Our target is a protein from Muscinae flies, known simply as single domain-containing protein: MFHKQYIVAILLLALLAPTIKARDFQSYGHKKHPTLDDHCYFKDHNLTIKVNETIFPTNIEDYCYKMFCRRFEDDYVIDVSFCPGATLVCGKRDYSKPFPECCGICE

Our starting binder is an antibody Fv, with heavy and light variable domains: VH: QVQLVQSGAEVKKPGSSVKVSCKASGYNFTFGPMHWVRQAPGQGLEWIGVIDPGEGKTAYNQKFKGRATITADKSTSTAYMELSSLRSEDTAVYYCARELSLGFGRIRGLDVWGQGTLVTVSS VL: QIQLTQSPSSLSASVGDRVTITCSASSSVNSVYWYQQKPGKAPKAWIYKTSNLASGVPSRFSGSGSGTDYTLTISSLQPEDFATYYCQQYDDGPATFGGGTKVEIK

Backbone model:
């Protein structure tokens, strides 16, 4: 019942704060793209994200996440959502699918 | 420093139960799964099960389903494994082990192990 | 459930020998993990994701493989490498271990 409200509260706090760290959500600062204005850059997987846009990367082994680029003051922040904790022990990942389908289903 | 400290050795009679504890420190206990693995004297490693300490979801080796119960207490950063209906074959060292978790990825592997808990089942 | 078969179950070799341990999976997996265990001690993470050495593991160790067939190799066996080595898979399900390979120095 309350887990959806908790997730919404975490996302709202991410919009009000420079960084937030939780088990299935984390914000990363200092992600300005080196050459493109109004873009974030996620170096580890060479991903470019326009400010206020969300991407759902696929076909990256071991990584099933949703990424959102935003401004916070003079900084560029990427908000990353991970698979729900329950899927860590029972869900079968399918990295060919976008988040959240790549997390799999706990039966 | 990441550390897993287990409860002390136990001697049990057949038919009874044992509950082994594993206290975690040096990291956020809820961020990754905790595994239980046992090793009978002179034998190999046998996986028992796993818990997600954040939400309490578990998965078990079918061999132990019905006898093993894995739980976690977030407030004390402690995982537990209880094994019921003990037999002499359950004599083993029982380990807890943390699943490796790195940033955005699911980089699996048991990177930190507890010191082990010897459980002896004898009549 | 994926079964892992290690070979050999034990071996005896001289200091300086090249040693190869195999781990065969009953169906394809993405990677395997290796653990070293010395008598009376907990296992230590040794190689993760097939080929990545854990911190402090000497460079004489290497891992390779794909699909169903994986290996751990010691290029020049040293006395401190006496131990039992276990492979493990975690491919999207319950973990399973190989039966272990005991390495003894002649």
């Amino acid at each position: 019942m309350f887990h959806k409200q908790y997730i919404v509260a975490i996302l709202l706090l991410a919009l009000l704060a420079p960084t937030i760290k939780a088990r299935d959500f984390q914000s990363y600062g200092h992600k300005k793209h080196p050459t493109l204005d109004d873009h974030c850059y996620f170096k580890d997987h060479n991903l470019t994200i326009k400010v206020n846009e969300t991407i759902f990367p696929t076909n990256i082994e071991d990584y099933c996440y949703k990424m959102f680029c935003r401004r916070f003051e003079d900084d560029y922040v990427i908000d990353v959502s991970f698979c729900p904790g329950a899927t860590l022990v029972c869900g079968k990942r399918d990295y060919s699918k976008p988040f959240p389908e790549c997390c799999g289903i706990c039966e | 420093q990441v550390q897993l400290v287990q409860s002390g050795a136990e001697v049990k009679k057949p038919g009874s139960s044992v509950k082994v504890s594993c206290k975690a420190s040096g990291y956020n206990f809820t961020f990754g799964p905790m595994h239980w693995v046992r090793q009978a004297p002179g034998q190999g490693l046998e996986w028992i099960g796993v818990i997600d300490p954040g939400e309490g979801k578990t998965a078990y080796n079918q061999k132990f389903k019905g006898r093993a119960t894995i739980t976690a207490d977030k407030s004390t950063s402690t995982a537990y494994m209880e094994l019921s209906s003990l037999r002499s074959e359950d004599t083993a060292v029982y380990y807890c082990a943390r699943e490796l978790s790195l940033g955005f990825g699911r980089i699996r592997g048991l990177d930190v192990w507890g010191q082990g808990t010897l459980v002896t089942v004898s009549s | 459930q994926i079964q892992l078969t290690q070979s050999p179950s034990s071996l005896s070799a001289s200091v300086g020998d090249r040693v190869t341990i195999t781990c065969s999976a009953s169906s394809s997996v993405n990677s395997v993990y290796w653990y070293q265990q010395k008598p009376g001690k907990a296992p230590k993470a040794w190689i993760y994701k097939t080929s990545n050495l854990a911190s402090g593991v000497p460079s004489r160790f290497s891992g390779s493989g794909s699909g169903t067939d994986y290996t751990l190799t010691i290029s020049s066996l040293q006395p401190e490498d006496f131990a039992t080595y276990y492979c493990q898979q975690y491919d999207d399900g319950p973990a399973t271990f190989g039966g272990g390979t005991k390495v003894e120095i002649k």

Let's look at the site. The target offers an aromatic patch around Tyr28, Phe42, Tyr63, Tyr65 and Phe82, a mostly nonpolar stretch from Gly85 to Cys90, and charged residues including Arg23, Glu61, Asp62 and Lys92. I'll always call binder residues heavy or light, and the rest belong to the target. Numbering runs sequentially along each chain, with no antibody scheme. Every structure and binding effect here is computed, and none is measured.

We begin with heavy D52Y + light N30R. Heavy Asp52 forms a salt bridge with Arg23, while light Asn30 has no steady contact. This variant should bind more tightly than the starting design. Heavy Tyr52 now lies against Gly85 and Ala86, and light Arg30 pairs with Glu61, hydrogen-bonds to the Arg93 backbone and rests on Tyr95. Together these gains seem to outweigh the losses, which include the old salt bridge and a hydrogen bond from heavy Glu55. This becomes the current lead.

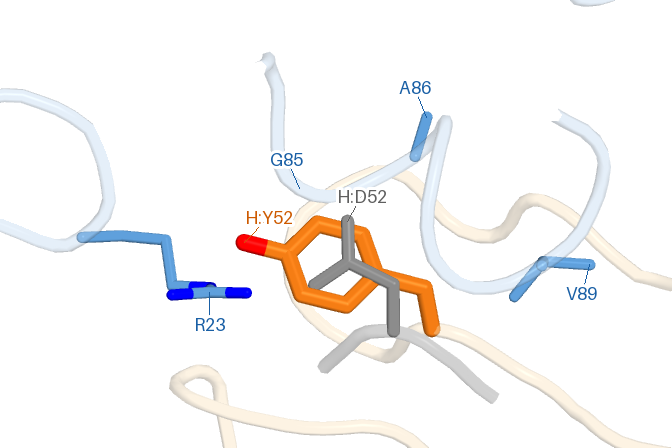
Heavy D52Y, with the old side chain gray, the new one orange, and target Arg23, Gly85, Ala86 and Val89 blue. Only one of the repeated predictions is pictured each time, with dashes for its possible hydrogen bonds; the text follows the consensus of the predictions, so the two can differ.

Round two is heavy G54E, at a CDR-H2 glycine with no stable target contact. Following this mutation, the binder is predicted to bind far less tightly. It has no reliable pose, so contacts can't tell us why. Perhaps the loop needs glycine's backbone freedom. We keep the glycine.

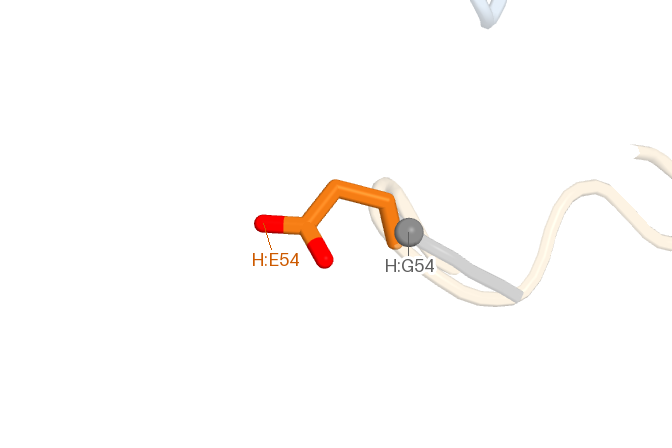
Heavy G54E, laid onto the earlier design's pose.

Next comes heavy F104L + light Y90E. Heavy Phe104, in CDR-H3, sits against Tyr28 and Phe82, and light Tyr90, in CDR-L3, grazes Leu88 and Val89. The modeled complex shows severely impaired binding, with no trustworthy pose. Removing aromatic rings and putting a charge beside nonpolar residues could both be costly, but we can't separate the mutations. Neither is kept.

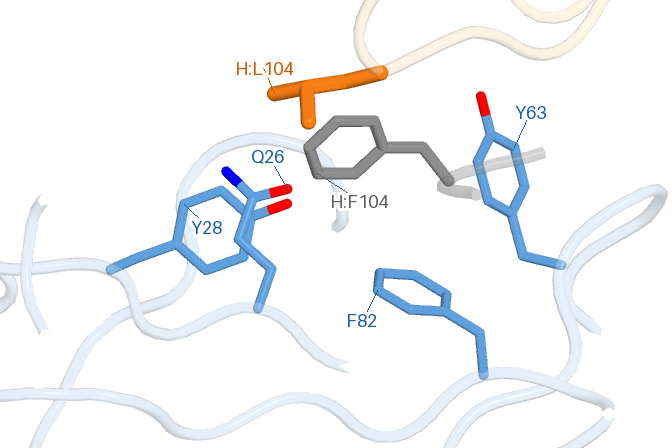
Heavy F104L on the earlier pose, with target Gln26, Tyr28, Tyr63 and Phe82.

Round four is heavy K57H + light S31K. Heavy Lys57 lies along Ala86, Val89 and Cys90, and light Ser31 has no steady partner. One would expect this variant to bind more tightly than the current lead. Heavy His57 settles over Gly85 and Ala86, while light Lys31 forms salt bridges with Glu61 and Asp62. A flat ring plausibly suits those small residues, and a positive charge the acidic pair. Both mutations go forward.

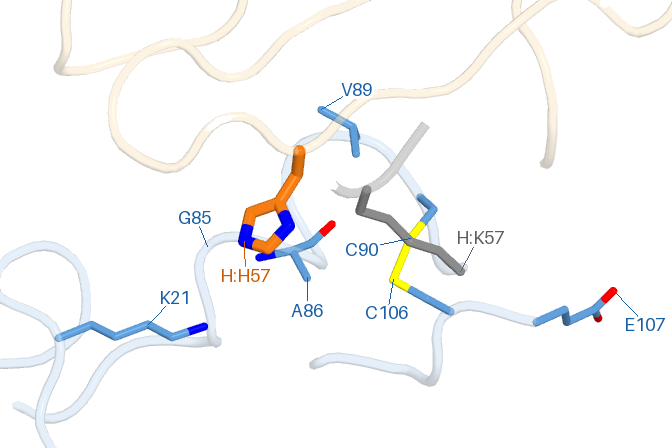
Heavy K57H with target Lys21, Gly85, Ala86, Val89, Cys90, Cys106 and Glu107.

Now take light G93V, at a CDR-L3 glycine that makes no lasting contact. There is reason to expect that it leaves binding about the same. The valine reaches Cys90, but that contact apparently adds little, and the current lead stands.

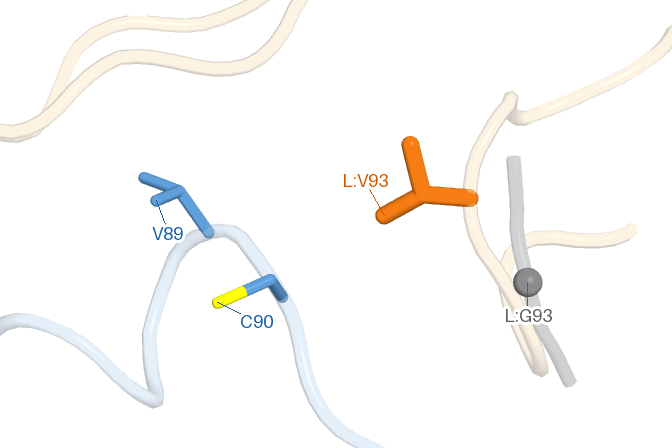
Light G93V with target Val89 and Cys90.

Round six is heavy R106Y + light G93Y. Heavy Arg106 hydrogen-bonds to the backbones of Asp62, Thr87, Cys90 and Gly91, and lies against the like-charged Arg93. Light Gly93 still has no partner. This variant should bind less tightly than the current lead. Heavy Tyr106 touches Leu88 and Arg93 but keeps only the Asp62 hydrogen bond, and light Tyr93 meets Cys90. Either bulky ring might fit poorly, and we drop both.

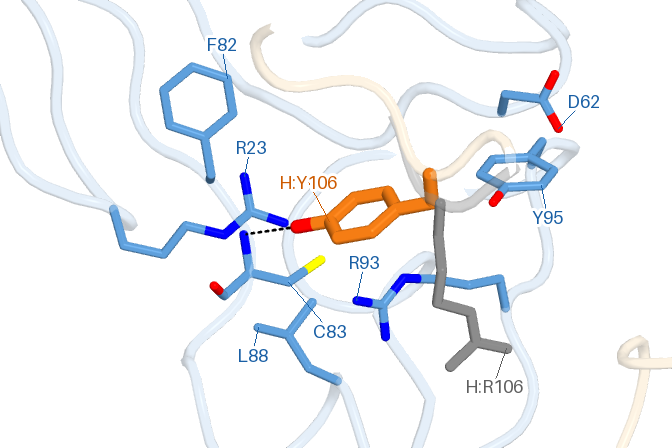
Heavy R106Y with target Arg23, Asp62, Phe82, Cys83, Leu88, Arg93 and Tyr95.

What about heavy V50I + light Y90L? Heavy Val50 rests on Val89, and light Tyr90 hydrogen-bonds to that residue's backbone. Following these mutations, the binder is expected to bind far less tightly. No dependable pose emerges. Crowding by isoleucine or loss of the aromatic ring may spoil the fit around Val89, and neither mutation stays.

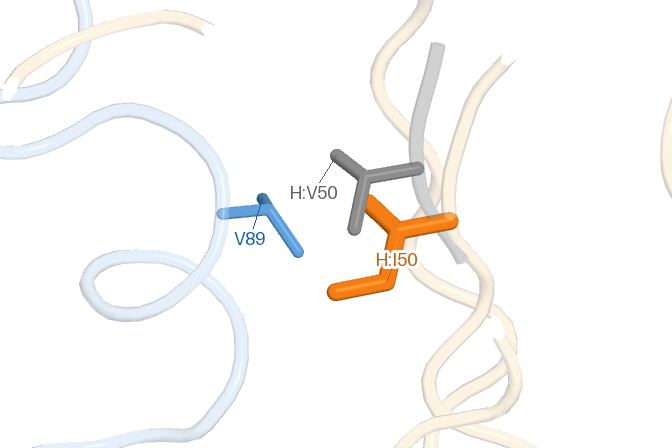
Heavy V50I with target Val89.

Round eight is heavy H57V + heavy A59V. The histidine covers Gly85 and Ala86, and the alanine touches Val89. The computed complex shows greatly impaired binding, and its geometry is uncertain. Either branched side chain could disturb this face of CDR-H2. The current lead holds.

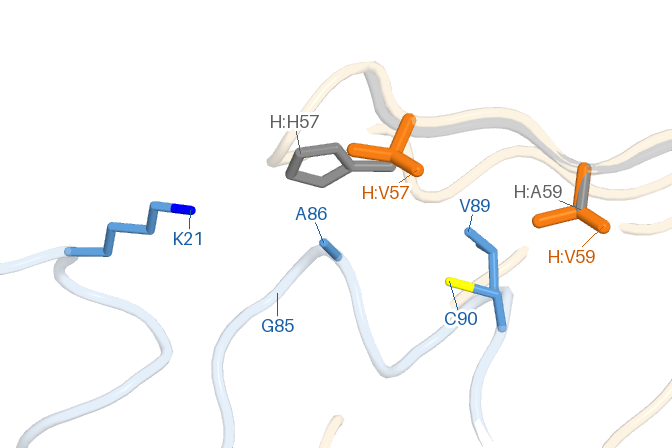
Heavy H57V + heavy A59V on the earlier pose, with target Lys21, Gly85, Ala86, Val89 and Cys90.

Then we have heavy H57V alone, replacing the same ring over Gly85 and Ala86. One would expect this variant to bind far more weakly than the current lead, again without a reliable pose. So this mutation is enough to do the damage, and heavy A59V remains unjudged. Lysine and histidine both reach the target from here, whereas short, branched valine perhaps cannot. Histidine stays.

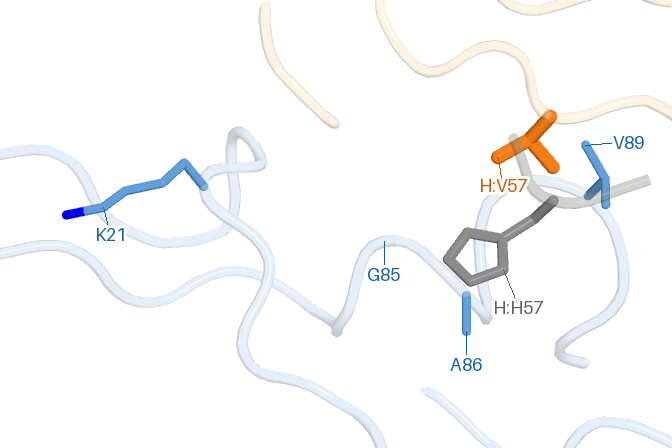
Heavy H57V with target Lys21, Gly85, Ala86 and Val89.

Round ten is heavy P33L, at a CDR-H1 proline that touches Leu88. We have reason to expect binding that is neither much stronger nor much weaker. Leucine touches Leu88 too, while heavy Phe104 trades Arg23 and Phe82 for Tyr28 and Phe42. It looks like an even exchange, and the current lead is unchanged.

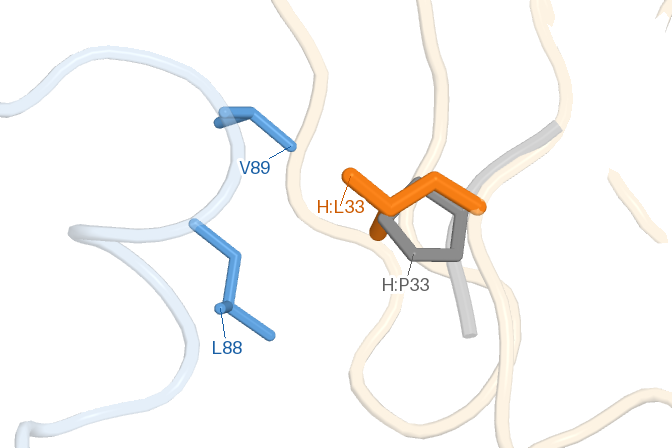
Heavy P33L with target Leu88 and Val89, the old binder laid onto the new pose.

In the same loop comes heavy F31E, where the phenylalanine only brushes Arg23 and Leu88. This variant should bind far less tightly than the current lead. The glutamate merely skims Arg23, forming no salt bridge. Such faint contacts don't explain so large an effect, though the ring may support the loop's shape. We keep it.

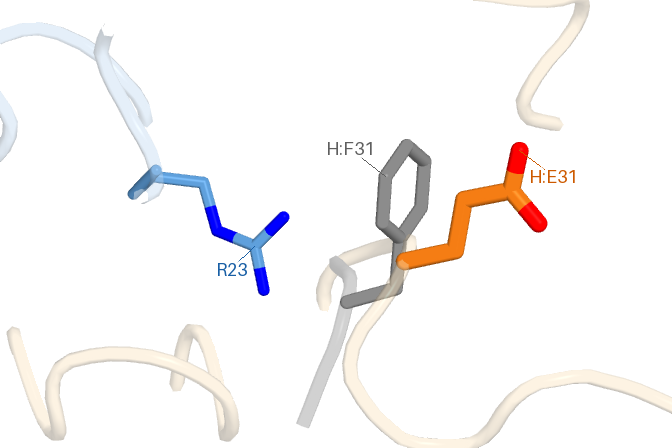
Heavy F31E with target Arg23.

Round twelve combines heavy P33L + heavy G103P + light Y90W + light G93V. Heavy Pro33 touches Leu88, light Tyr90 hydrogen-bonds to the Val89 backbone, and neither glycine has a steady contact. With these mutations, the binder is predicted to bind more tightly.

The pose shifts. Heavy Pro103 meets Phe82 and makes a backbone hydrogen bond to Tyr65, and heavy Phe104 gains Tyr28, Phe42 and Tyr65. Heavy Leu33, light Trp90 and light Val93 cover Leu88, Val89 and Cys90, respectively. The leucine and valine each changed little alone, so a stiffer CDR-H3 or the larger ring may be responsible, but neither is isolated. All four enter the current lead.

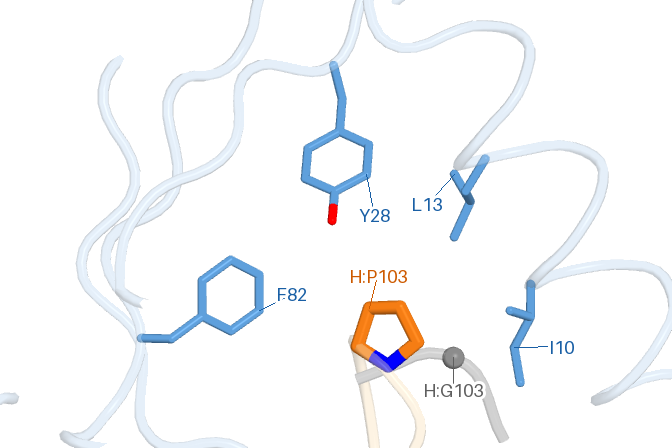
Heavy G103P with target Ile10, Leu13, Tyr28 and Phe82, the old binder laid onto the new pose.

Next is heavy G109F + light Y48I, in CDR-H3 and the light framework, where neither residue steadily touches the target. The modeled complex shows impaired binding. The new side chains find no partner either, but the pose moves, and heavy Pro103 and heavy Gly105 lose their backbone hydrogen bonds to Tyr65. The effect is probably indirect, through the positioning of CDR-H3. We leave both mutations behind.

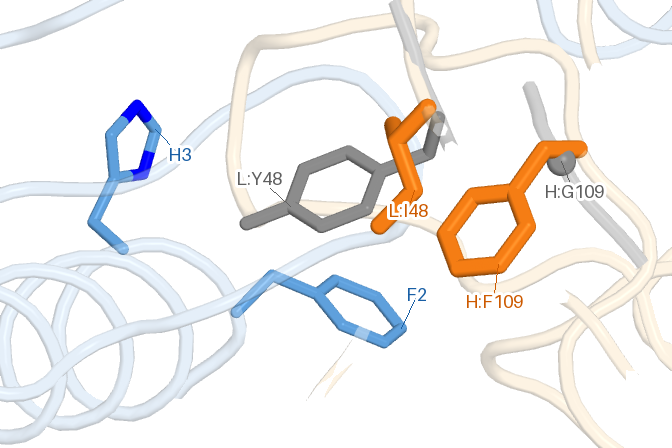
Heavy G109F + light Y48I with target Phe2 and His3.

Round fourteen is V50Q + E55V + F104V + D111V, all heavy. Heavy Val50 touches Val89, heavy Glu55 lies on Arg23 near the like-charged Asp24, heavy Phe104 nestles in the aromatic patch, and heavy Asp111 has no steady contact. One would expect far weaker binding than with the current lead. The variant can't be placed reliably. Losing the ring is a plausible cause, but any of the four could contribute, and none is kept.

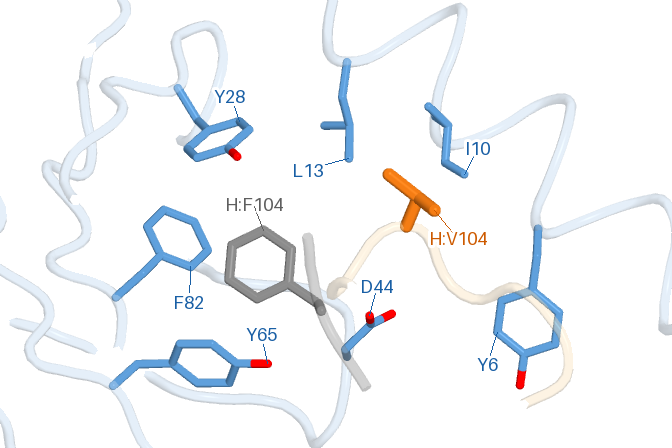
Heavy F104V on the earlier pose, with target Tyr6, Ile10, Leu13, Tyr28, Asp44, Tyr65 and Phe82.

Now consider heavy S101I, at a CDR-H3 serine that just grazes Leu88. There is reason to expect that this makes binding stronger. Isoleucine packs against Leu88, probably burying nonpolar surface that serine left exposed. Elsewhere, light Arg30 and light Lys31 regain salt bridges to Glu61 and Asp62, respectively, though heavy Arg108 loses a hydrogen bond to Leu88. The isoleucine joins the current lead.

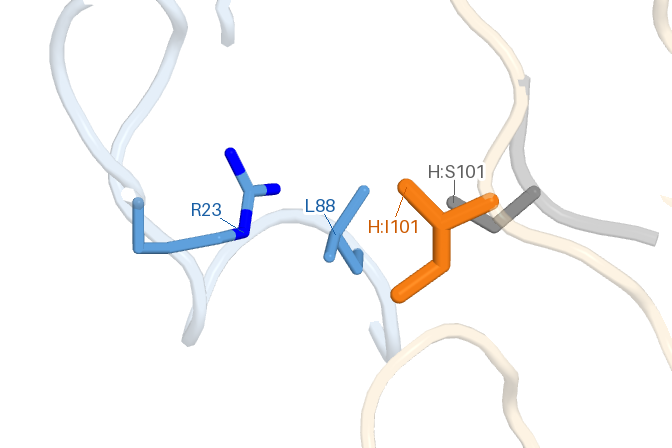
Heavy S101I with target Arg23 and Leu88.

Round sixteen is heavy R106A, and by now this arginine has no steady target contact. The variant should bind about as well as the current lead. Alanine touches Asp62, and a few contacts change elsewhere. The long, charged side chain seems dispensable in this pose, but the mutation isn't carried forward.

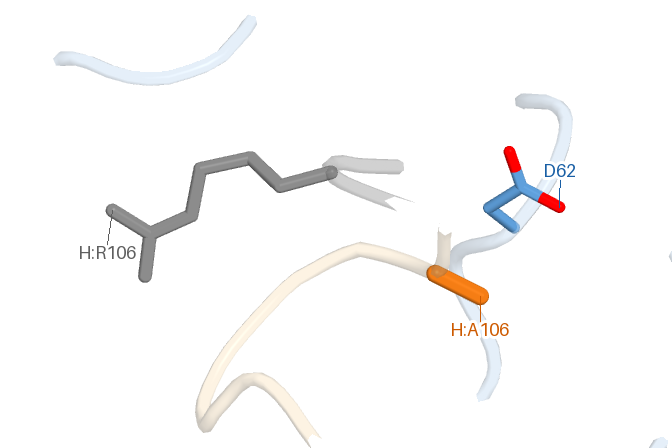
Heavy R106A with target Asp62, the old binder laid onto the new pose.

Round seventeen is heavy P103G + light R30G. The proline rests on Phe82, and the arginine pairs with Glu61 and lies against Tyr95. Following these mutations, the binder is predicted to bind far less tightly. Heavy Gly103 hardly reaches Tyr65 and Phe82, and light Gly30 only brushes Glu61. Lost packing, a lost salt bridge and looser loops may all contribute. Neither glycine is kept.

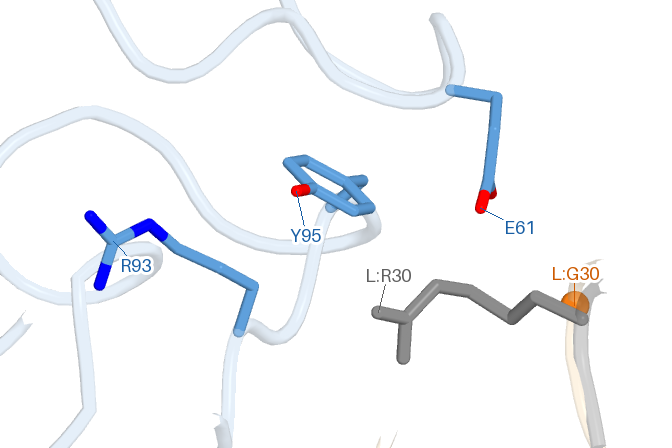
Light R30G with target Glu61, Arg93 and Tyr95.

The best design overall is therefore the one from round fifteen, predicted to bind far better than the start. Its heavy chain carries P33L + D52Y + K57H + S101I + G103P, and its light chain N30R + S31K + Y90W + G93V.

Here is its sequence: VH: QVQLVQSGAEVKKPGSSVKVSCKASGYNFTFGLMHWVRQAPGQGLEWIGVIYPGEGHTAYNQKFKGRATITADKSTSTAYMELSSLRSEDTAVYYCARELILPFGRIRGLDVWGQGTLVTVSS VL: QIQLTQSPSSLSASVGDRVTITCSASSSVRKVYWYQQKPGKAPKAWIYKTSNLASGVPSRFSGSGSGTDYTLTISSLQPEDFATYYCQQWDDVPATFGGGTKVEIK

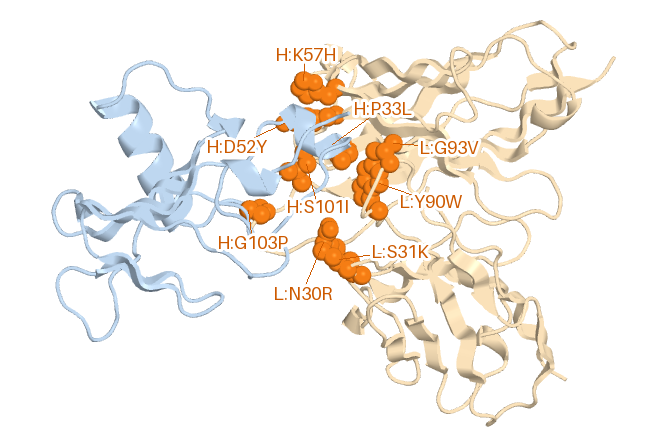
The whole final complex, with the target pale blue, the binder pale orange, and side chains that differ from the start as orange spheres.

So what does this target want? At its aromatic patch, the predictions favor a ring, heavy Phe104, with a rigid heavy Pro103 beside it. Along the nonpolar stretch they favor close hydrophobic cover: heavy Ile101 and either leucine or proline at heavy 33 on Leu88, and heavy Val50, heavy Ala59 and an aromatic at light 90 on Val89. Over Gly85 and Ala86 they favor the flat rings of heavy Tyr52 and heavy His57. At Glu61 and Asp62 they favor positive charge, supplied by light Arg30, light Lys31 and light Lys49, while light Asp92 answers Lys92. Many of these preferences rest on grouped mutations or modeled contacts, and only heavy S101I gives a predicted gain on its own.

The predictions argue most directly against valine at heavy 57 and glutamate at heavy 31 or 54. From grouped mutations, they also warn against removing the rings at heavy 104 and light 90, or cutting heavy 103 and light 30 down to glycine. And they favor caution with residues that may shape the loops, because a position can matter even when it hardly touches the target.